Recognition of a 2'-5' RNA ligase by a designed nanobody

The target is a 2'-5' RNA ligase from the Terrabacteria group, and the binder is a 126-residue nanobody. All structures and binding outcomes here come from computation, not experiment.

Target sequence: MHGIVSLLPQPYYKEVESIWNKLEKEIGLTGVRVTPYPHFSWQIAESYDMDKLINVFEDIAVCTKPFEVKTTGIGLFTGKSPVVFIPVVKDVQLLKFHYSIWERLKQVGEDISDYYSPQSWVPHISLAYEDVTKENIGKVLKKLSFMDFSWSFEVDNISFIYEPNGQIGEVKYRIDFKR

Starting design: QVQLQESGGGLVQAGGSLRLSCAASGSMFGFLYMGWYRQAPGKEREFVAGILRRGTTYYADSVKGRFTISRDNAKNTVYLQMNSLKPEDTAVYYCAVANYVSLSGGGIDPDDNNYWGQGTQVTVSS

Predicted structure:
């Protein structure tokens, strides 16, 4: 599935990569690397009309200035394939931006994931998924629970990650907002 | 393997006009940004004009009002109409494309362009 995302700015881009490297080296986790760009997602879909998507991207970017977001702690999505992540605090500004772009992006996509809808959205930066098991989750949480994930950074871009099933994702488009 | 082919350069008298074209081939996807840059002898490459897919345009101050950038997305081609040419416009003109752009500058940083053309010479005589 493909993603409409914001890539993290430095230094947090490198901080997430460092965490991914530690989890791989010490625990053997590599599942997160299917999308090897630290980010959080606004929308996920099976496909997009690429000509229309690029037009929507341009429209969003020319009307948007960078804005601050905050993260706090770590979280866990439970189920058969758990996900360990850094939650992005869903404040009013983040919610308004997401709501403002959701319908426009949905109209150019097919098979949109409802988990990213404004009503269901839990904005997050993935640290581990696909290969989290009953046997390794304790080690993951022991490694991460005493680290500081209270971050503040600007969302300064809208980007498209092209990620066909069974392939490594690629950042196909990125627009940095005008300051 | 994306290839960019510039055309339309040449020798022209001051006050004259030229139209540059650049066709992109070998692309699997279209490009978000297409632009023109120039390099005069002994100078660094400088931004001239850029255009996004929907037609948002950017111009260097030195060419505003004289040059017009346009693009044909179906042909994957960018154009530069150069009017009221001056001797200081003499340079090799390069087209470039990118899928990563920053809207904060007066143009796209040359280091951020994914692909470059070979260049076409424009010479404006007195």

Residues are numbered sequentially along each chain, without antibody conventions. The starting design straddles a helix and a strand of the target. Its CDR2 loop lies against the helix, meeting the target's acidic Asp51, Glu58 and Asp59, while CDR3 pairs backbone to backbone with target Arg174 and Asp176. In CDR1, Phe29 rests on target Tyr162 and Lys172, and Leu32 on target Ile175. Each variant is made from, and compared with, the best design so far, called the baseline.

1. Changing arginine 53 to tyrosine makes predicted binding stronger. This CDR2 residue trades a salt bridge with target Asp51 for a hydrogen bond, and its packing spreads from target Ile54 to include Asp51 and Asn55. Covering the helix with a ring appears to be worth more than pairing charges. Tyr53 enters the baseline.

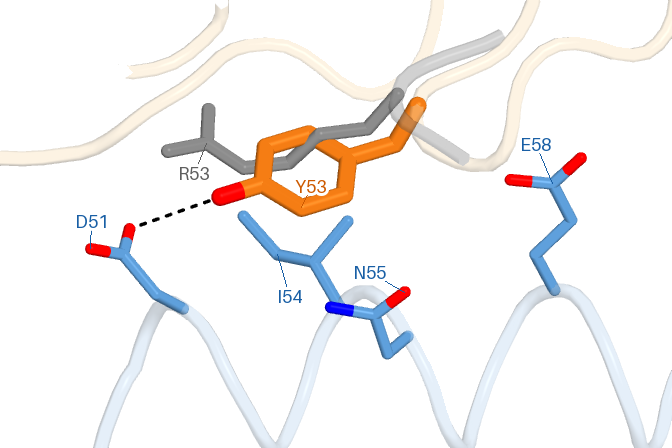
Arginine 53 (old side chain, gray) to tyrosine (new, orange), with target Asp51, Ile54, Asn55 and Glu58 (blue). Dashes in these pictures mark polar contacts in a single prediction; the description keeps to bonds found in a majority of the models.

2. With leucine 32 to serine, tyrosine 53 to lysine and serine 104 to phenylalanine, the variant ranks far lower. It cannot be placed reliably on the target, so its contacts are unknown. Removing Leu32, which lies against target Ile54, Tyr173 and Ile175, is one plausible cause, but the replacements cannot be separated.

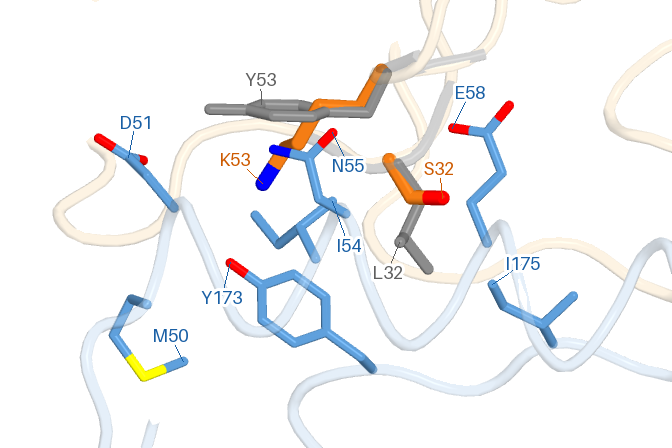
Tyrosine 53 to lysine and leucine 32 to serine, overlaid on the baseline pose near target Asp51, Ile54, Tyr173 and Ile175.

3. Tyrosine 100 to arginine leaves predicted binding about the same. In CDR3, the arginine gives up tyrosine's contacts with target Val171 and forms a salt bridge to target Asp176, but sits near the positive charge of target Arg174. Binder Thr56 also loses a hydrogen bond to target Glu58. Gains and losses seem to cancel, and Tyr100 stays.

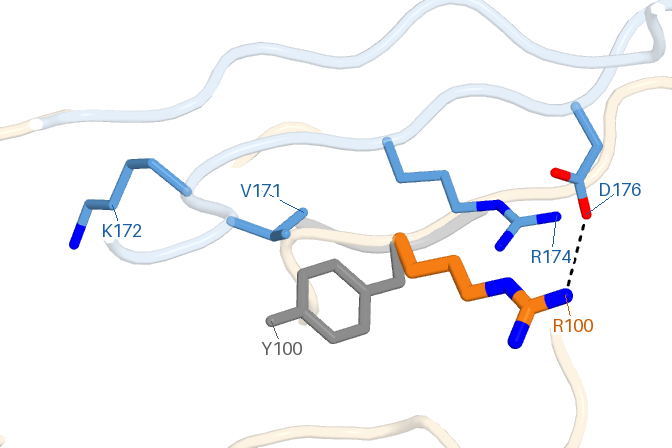
Tyrosine 100 to arginine, with target Val171, Lys172, Arg174 and Asp176.

4. Leucine 32 to glycine ranks much lower. Leucine covers the hydrophobic patch of target Ile54, Tyr173 and Ile175, which glycine hardly reaches. Nearby, binder Gly30 loses its backbone hydrogen bond to target Tyr173. The replacement probably leaves a cavity and loosens CDR1.

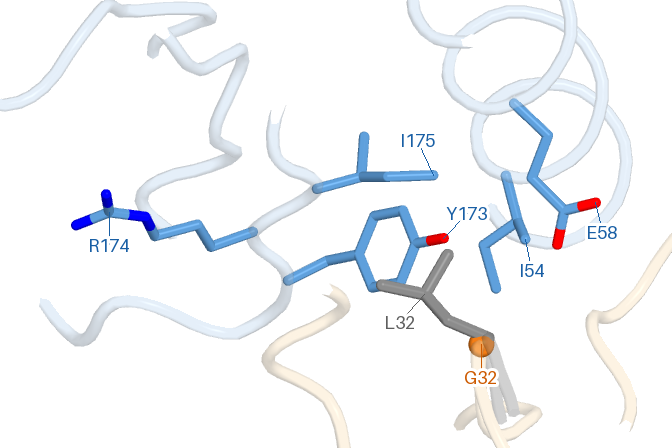
Leucine 32 to glycine, with target Ile54, Tyr173 and Ile175.

5. After leucine 32 to glutamate, predicted binding is far weaker. No dependable pose emerges. The likely difficulty is that a carboxylate in leucine's place would shed water against a nonpolar patch, close to the target's acidic Glu58.

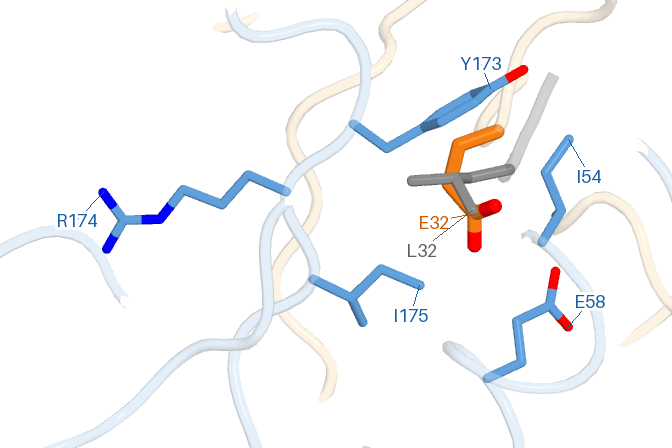
Leucine 32 to glutamate, with target Ile54, Glu58, Tyr173 and Ile175.

6. Combining glycine 30 to phenylalanine, leucine 52 to proline and tyrosine 100 to glutamine gives much weaker predicted binding. Phe30 gains packing against target Asp51 and Ile54, but Pro52 lets go of target Glu58, and Gln100 of target Val171. Binder Tyr53 and Arg54 both lose backbone hydrogen bonds to Glu58, suggesting that proline distorts CDR2, though its effect is not isolated.

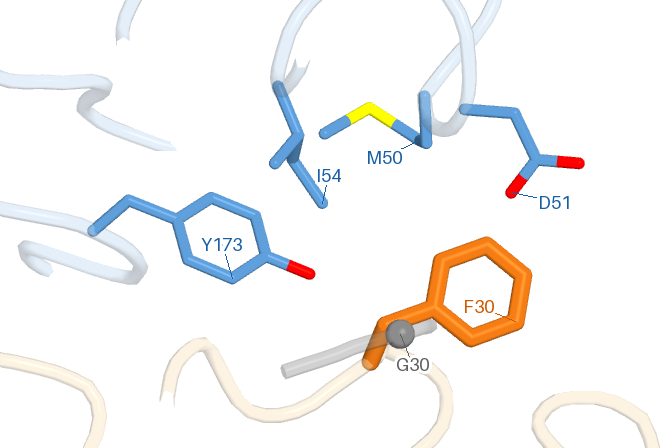
Glycine 30 to phenylalanine, with target Met50, Asp51, Ile54 and Tyr173.

7. A variant with glycine 30 to proline, arginine 54 to serine and leucine 103 to tryptophan ranks higher. Pro30 adds contact with target Ile54 and may stiffen CDR1. Ser54 gives up a salt bridge to target Asp59, but adds a hydrogen bond to target Glu58 and removes a positive charge from beside target Arg104. Trp103 leaves target Ala61, Val62 and Ile175, lying on Asp176 and Lys178. All three are carried forward, their separate contributions unknown.

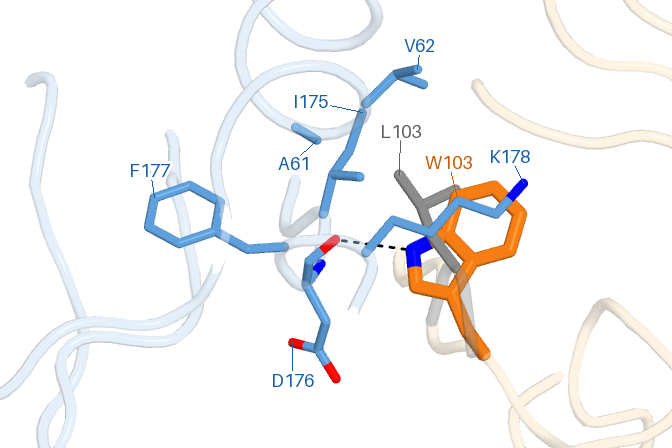
Leucine 103 to tryptophan, with target Ala61, Val62, Ile175, Asp176 and Lys178.

8. Tyrosine 53 to threonine, asparagine 99 to aspartate and serine 102 to histidine together rank far lower. Asp99 gains a salt bridge to target Lys172, and His102 a hydrogen bond to target Asp176. Thr53, however, touches only target Ile54, without tyrosine's hydrogen bonds to Asp51 and Glu58. The loss on the helix may outweigh the new polar contacts.

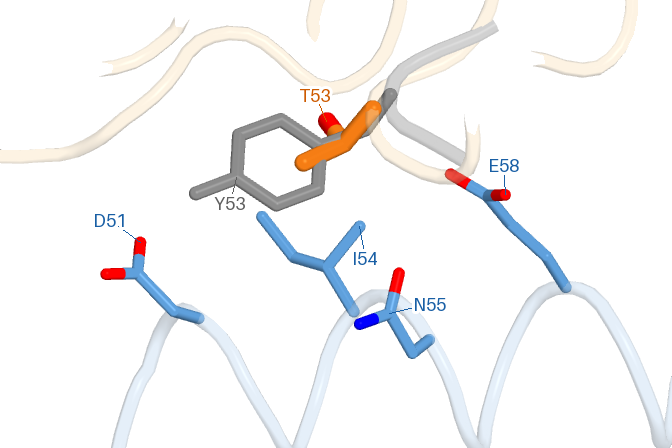
Tyrosine 53 to threonine, with target Asp51, Ile54, Asn55 and Glu58.

9. With serine 54 to arginine, asparagine 99 to glutamine and tyrosine 100 to asparagine, predicted binding is weaker. Arg54 recovers its salt bridge to target Asp59 but again approaches target Arg104. Gln99 preserves the earlier contacts, while Asn100 exchanges packing on target Arg174 for a hydrogen bond to its backbone. Repulsion or lost packing could be responsible.

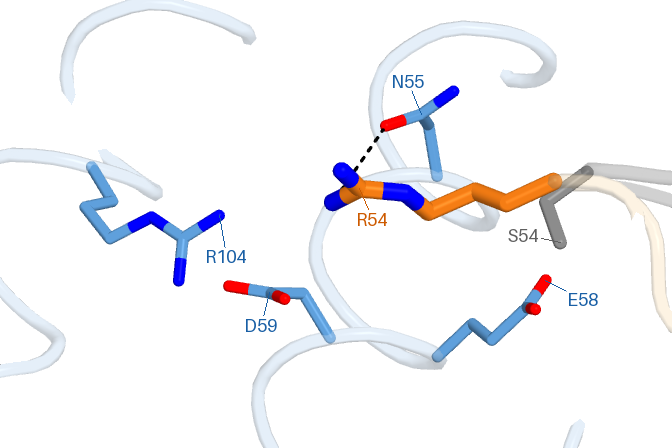
Serine 54 to arginine, with target Asn55, Glu58, Asp59 and Arg104.

10. The combination of phenylalanine 29 to isoleucine, leucine 32 to phenylalanine and tryptophan 103 to tyrosine ranks much lower. Phe32 newly reaches target Phe57, but Ile29 loses target Met50 and Tyr162, and Tyr103 loses target Asp176. Smaller side chains at binder positions 29 and 103 plausibly cost coverage, and the ring at 32 may fit poorly.

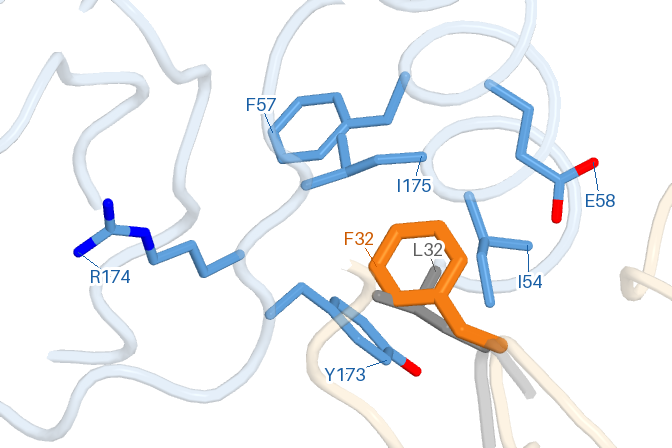
Leucine 32 to phenylalanine, with target Ile54, Phe57, Tyr173 and Ile175.

11. Changing tyrosine 53 to arginine, asparagine 99 to glutamine and serine 102 to aspartate makes predicted binding far weaker. Arg53 pairs with target Asp51 but loses the backbone hydrogen bond to target Glu58, and Gln99 comes off target Tyr173. Asp102 puts negative charge beside target Asp176, which probably compounds the loss of tyrosine.

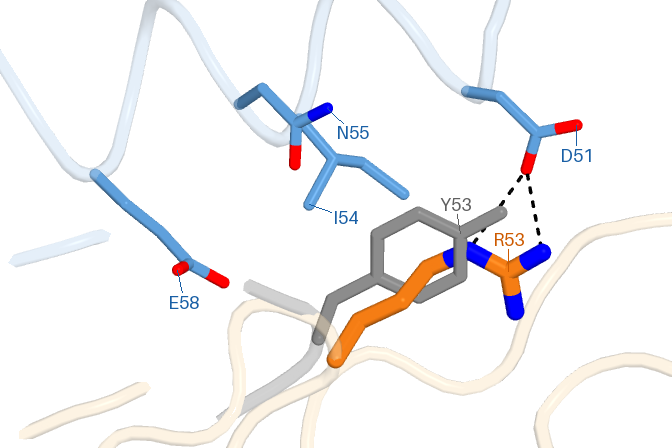
Tyrosine 53 to arginine, with target Asp51, Ile54, Asn55 and Glu58.

12. On its own, leucine 32 to phenylalanine ranks lower. The ring retains target Ile54, Tyr173 and Ile175 and adds Glu58, so the contacts do not explain the result. The site may simply suit leucine's smaller, branched shape.

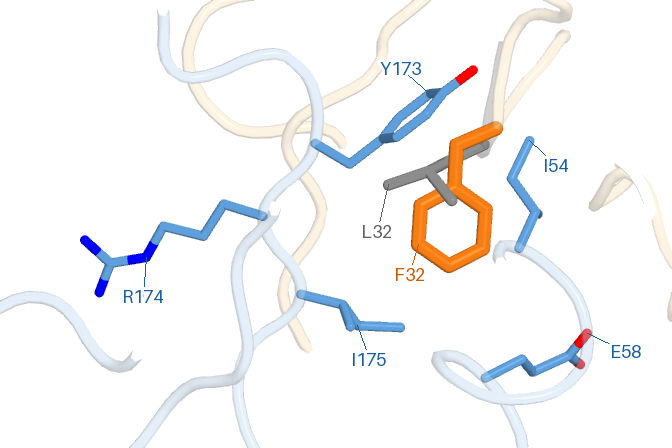
Leucine 32 to phenylalanine, with target Ile54, Glu58, Tyr173 and Ile175.

13. With tyrosine 100 to isoleucine, tryptophan 103 to leucine and aspartate 109 to valine, predicted binding is stronger. Leu103 gives up tryptophan's contacts with target Asp176 and returns to the nonpolar surface of Ala61, Val62 and Ile175. Ile100 still rests on target Arg174, and binder position 109 has no lasting contact before or after. Restored hydrophobic packing is a reasonable but unisolated explanation. All three replacements join the baseline.

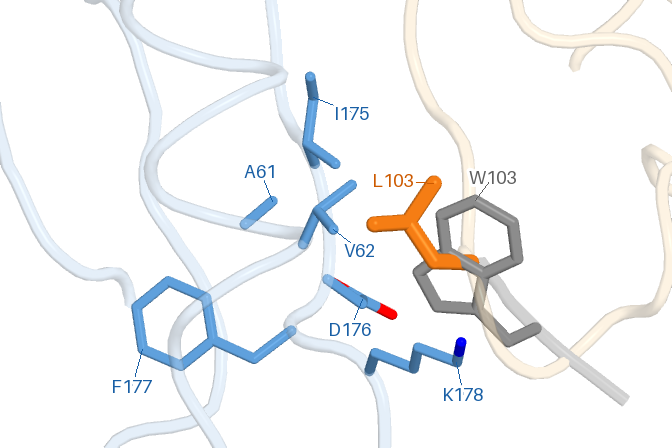
Tryptophan 103 to leucine, with target Ala61, Val62, Ile175 and Lys178.

14. Asparagine 99 to arginine gives weaker predicted binding. Backbone pairing with target Arg174 survives, but the arginine now lies against target Lys172, where like charges presumably repel. Binder Leu32 also loses touch with target Tyr173, which binder Phe29 picks up.

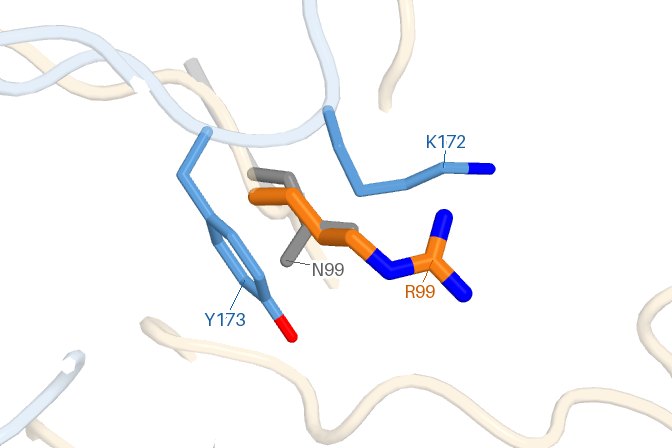
Asparagine 99 to arginine, with target Lys172 and Tyr173.

15. A variant carrying tyrosine 53 to isoleucine, serine 54 to tyrosine and asparagine 99 to arginine ranks far lower. Ile53 loses target Asp51 and Asn55. Tyr54 reaches Asn55 but lacks serine's side-chain hydrogen bond to target Glu58. These losses probably add to the cost of Arg99, which again meets target Lys172.

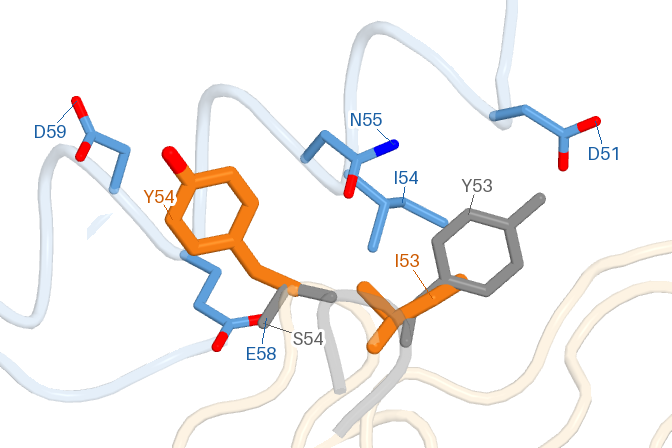
Tyrosine 53 to isoleucine and serine 54 to tyrosine, with target Asp51, Ile54, Asn55 and Glu58.

16. After serine 54 to phenylalanine, isoleucine 100 to valine and leucine 103 to lysine, predicted binding is much weaker. The pose is too uncertain to yield contacts. Judging from the baseline, Phe54 would forfeit a hydrogen bond to target Glu58, and Lys103 would bring charge onto a nonpolar patch beside target Lys178.

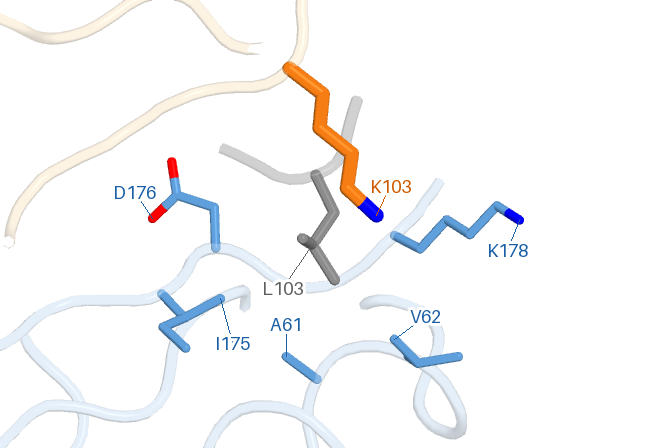
Leucine 103 to lysine, overlaid on the baseline pose near target Ala61, Val62, Ile175 and Lys178.

The best design is variant 13, which ranks far higher than the start and has a confidently predicted interface. Its net replacements are glycine 30 to proline, arginine 53 to tyrosine, arginine 54 to serine, tyrosine 100 to isoleucine and aspartate 109 to valine.

Final design: QVQLQESGGGLVQAGGSLRLSCAASGSMFPFLYMGWYRQAPGKEREFVAGILYSGTTYYADSVKGRFTISRDNAKNTVYLQMNSLKPEDTAVYYCAVANIVSLSGGGIVPDDNNYWGQGTQVTVSS

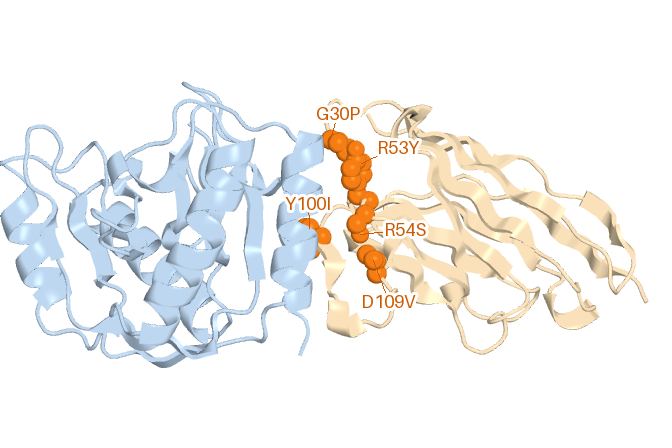
The final complex, with the target pale blue, the binder pale orange and side chains that differ from the start as orange spheres.

The predictions favor a binder that holds both helix and strand, with fitted hydrophobic side chains between them. The clearest preferences are leucine at binder position 32, against target Tyr173 and Ile175, and tyrosine at 53, across target Asp51, Ile54 and Asn55. Combined replacements lend less direct support to an aromatic Phe29, a compact Pro30, a small polar Ser54 bonded to target Glu58, and an aliphatic Leu103 on target Ala61 and Val62. Binder Asn99 and Val101 hold the strand through their backbones, while position 100 tolerates quite different side chains.

The predictions disfavor removing, charging or enlarging the side chain at binder position 32, and placing arginine at 99 beside target Lys172. More tentatively, they argue against proline at binder position 52, bulk at 54, an acid at 102 and lysine at 103. On this surface, a new salt bridge appears to be a poor exchange for well-fitted packing.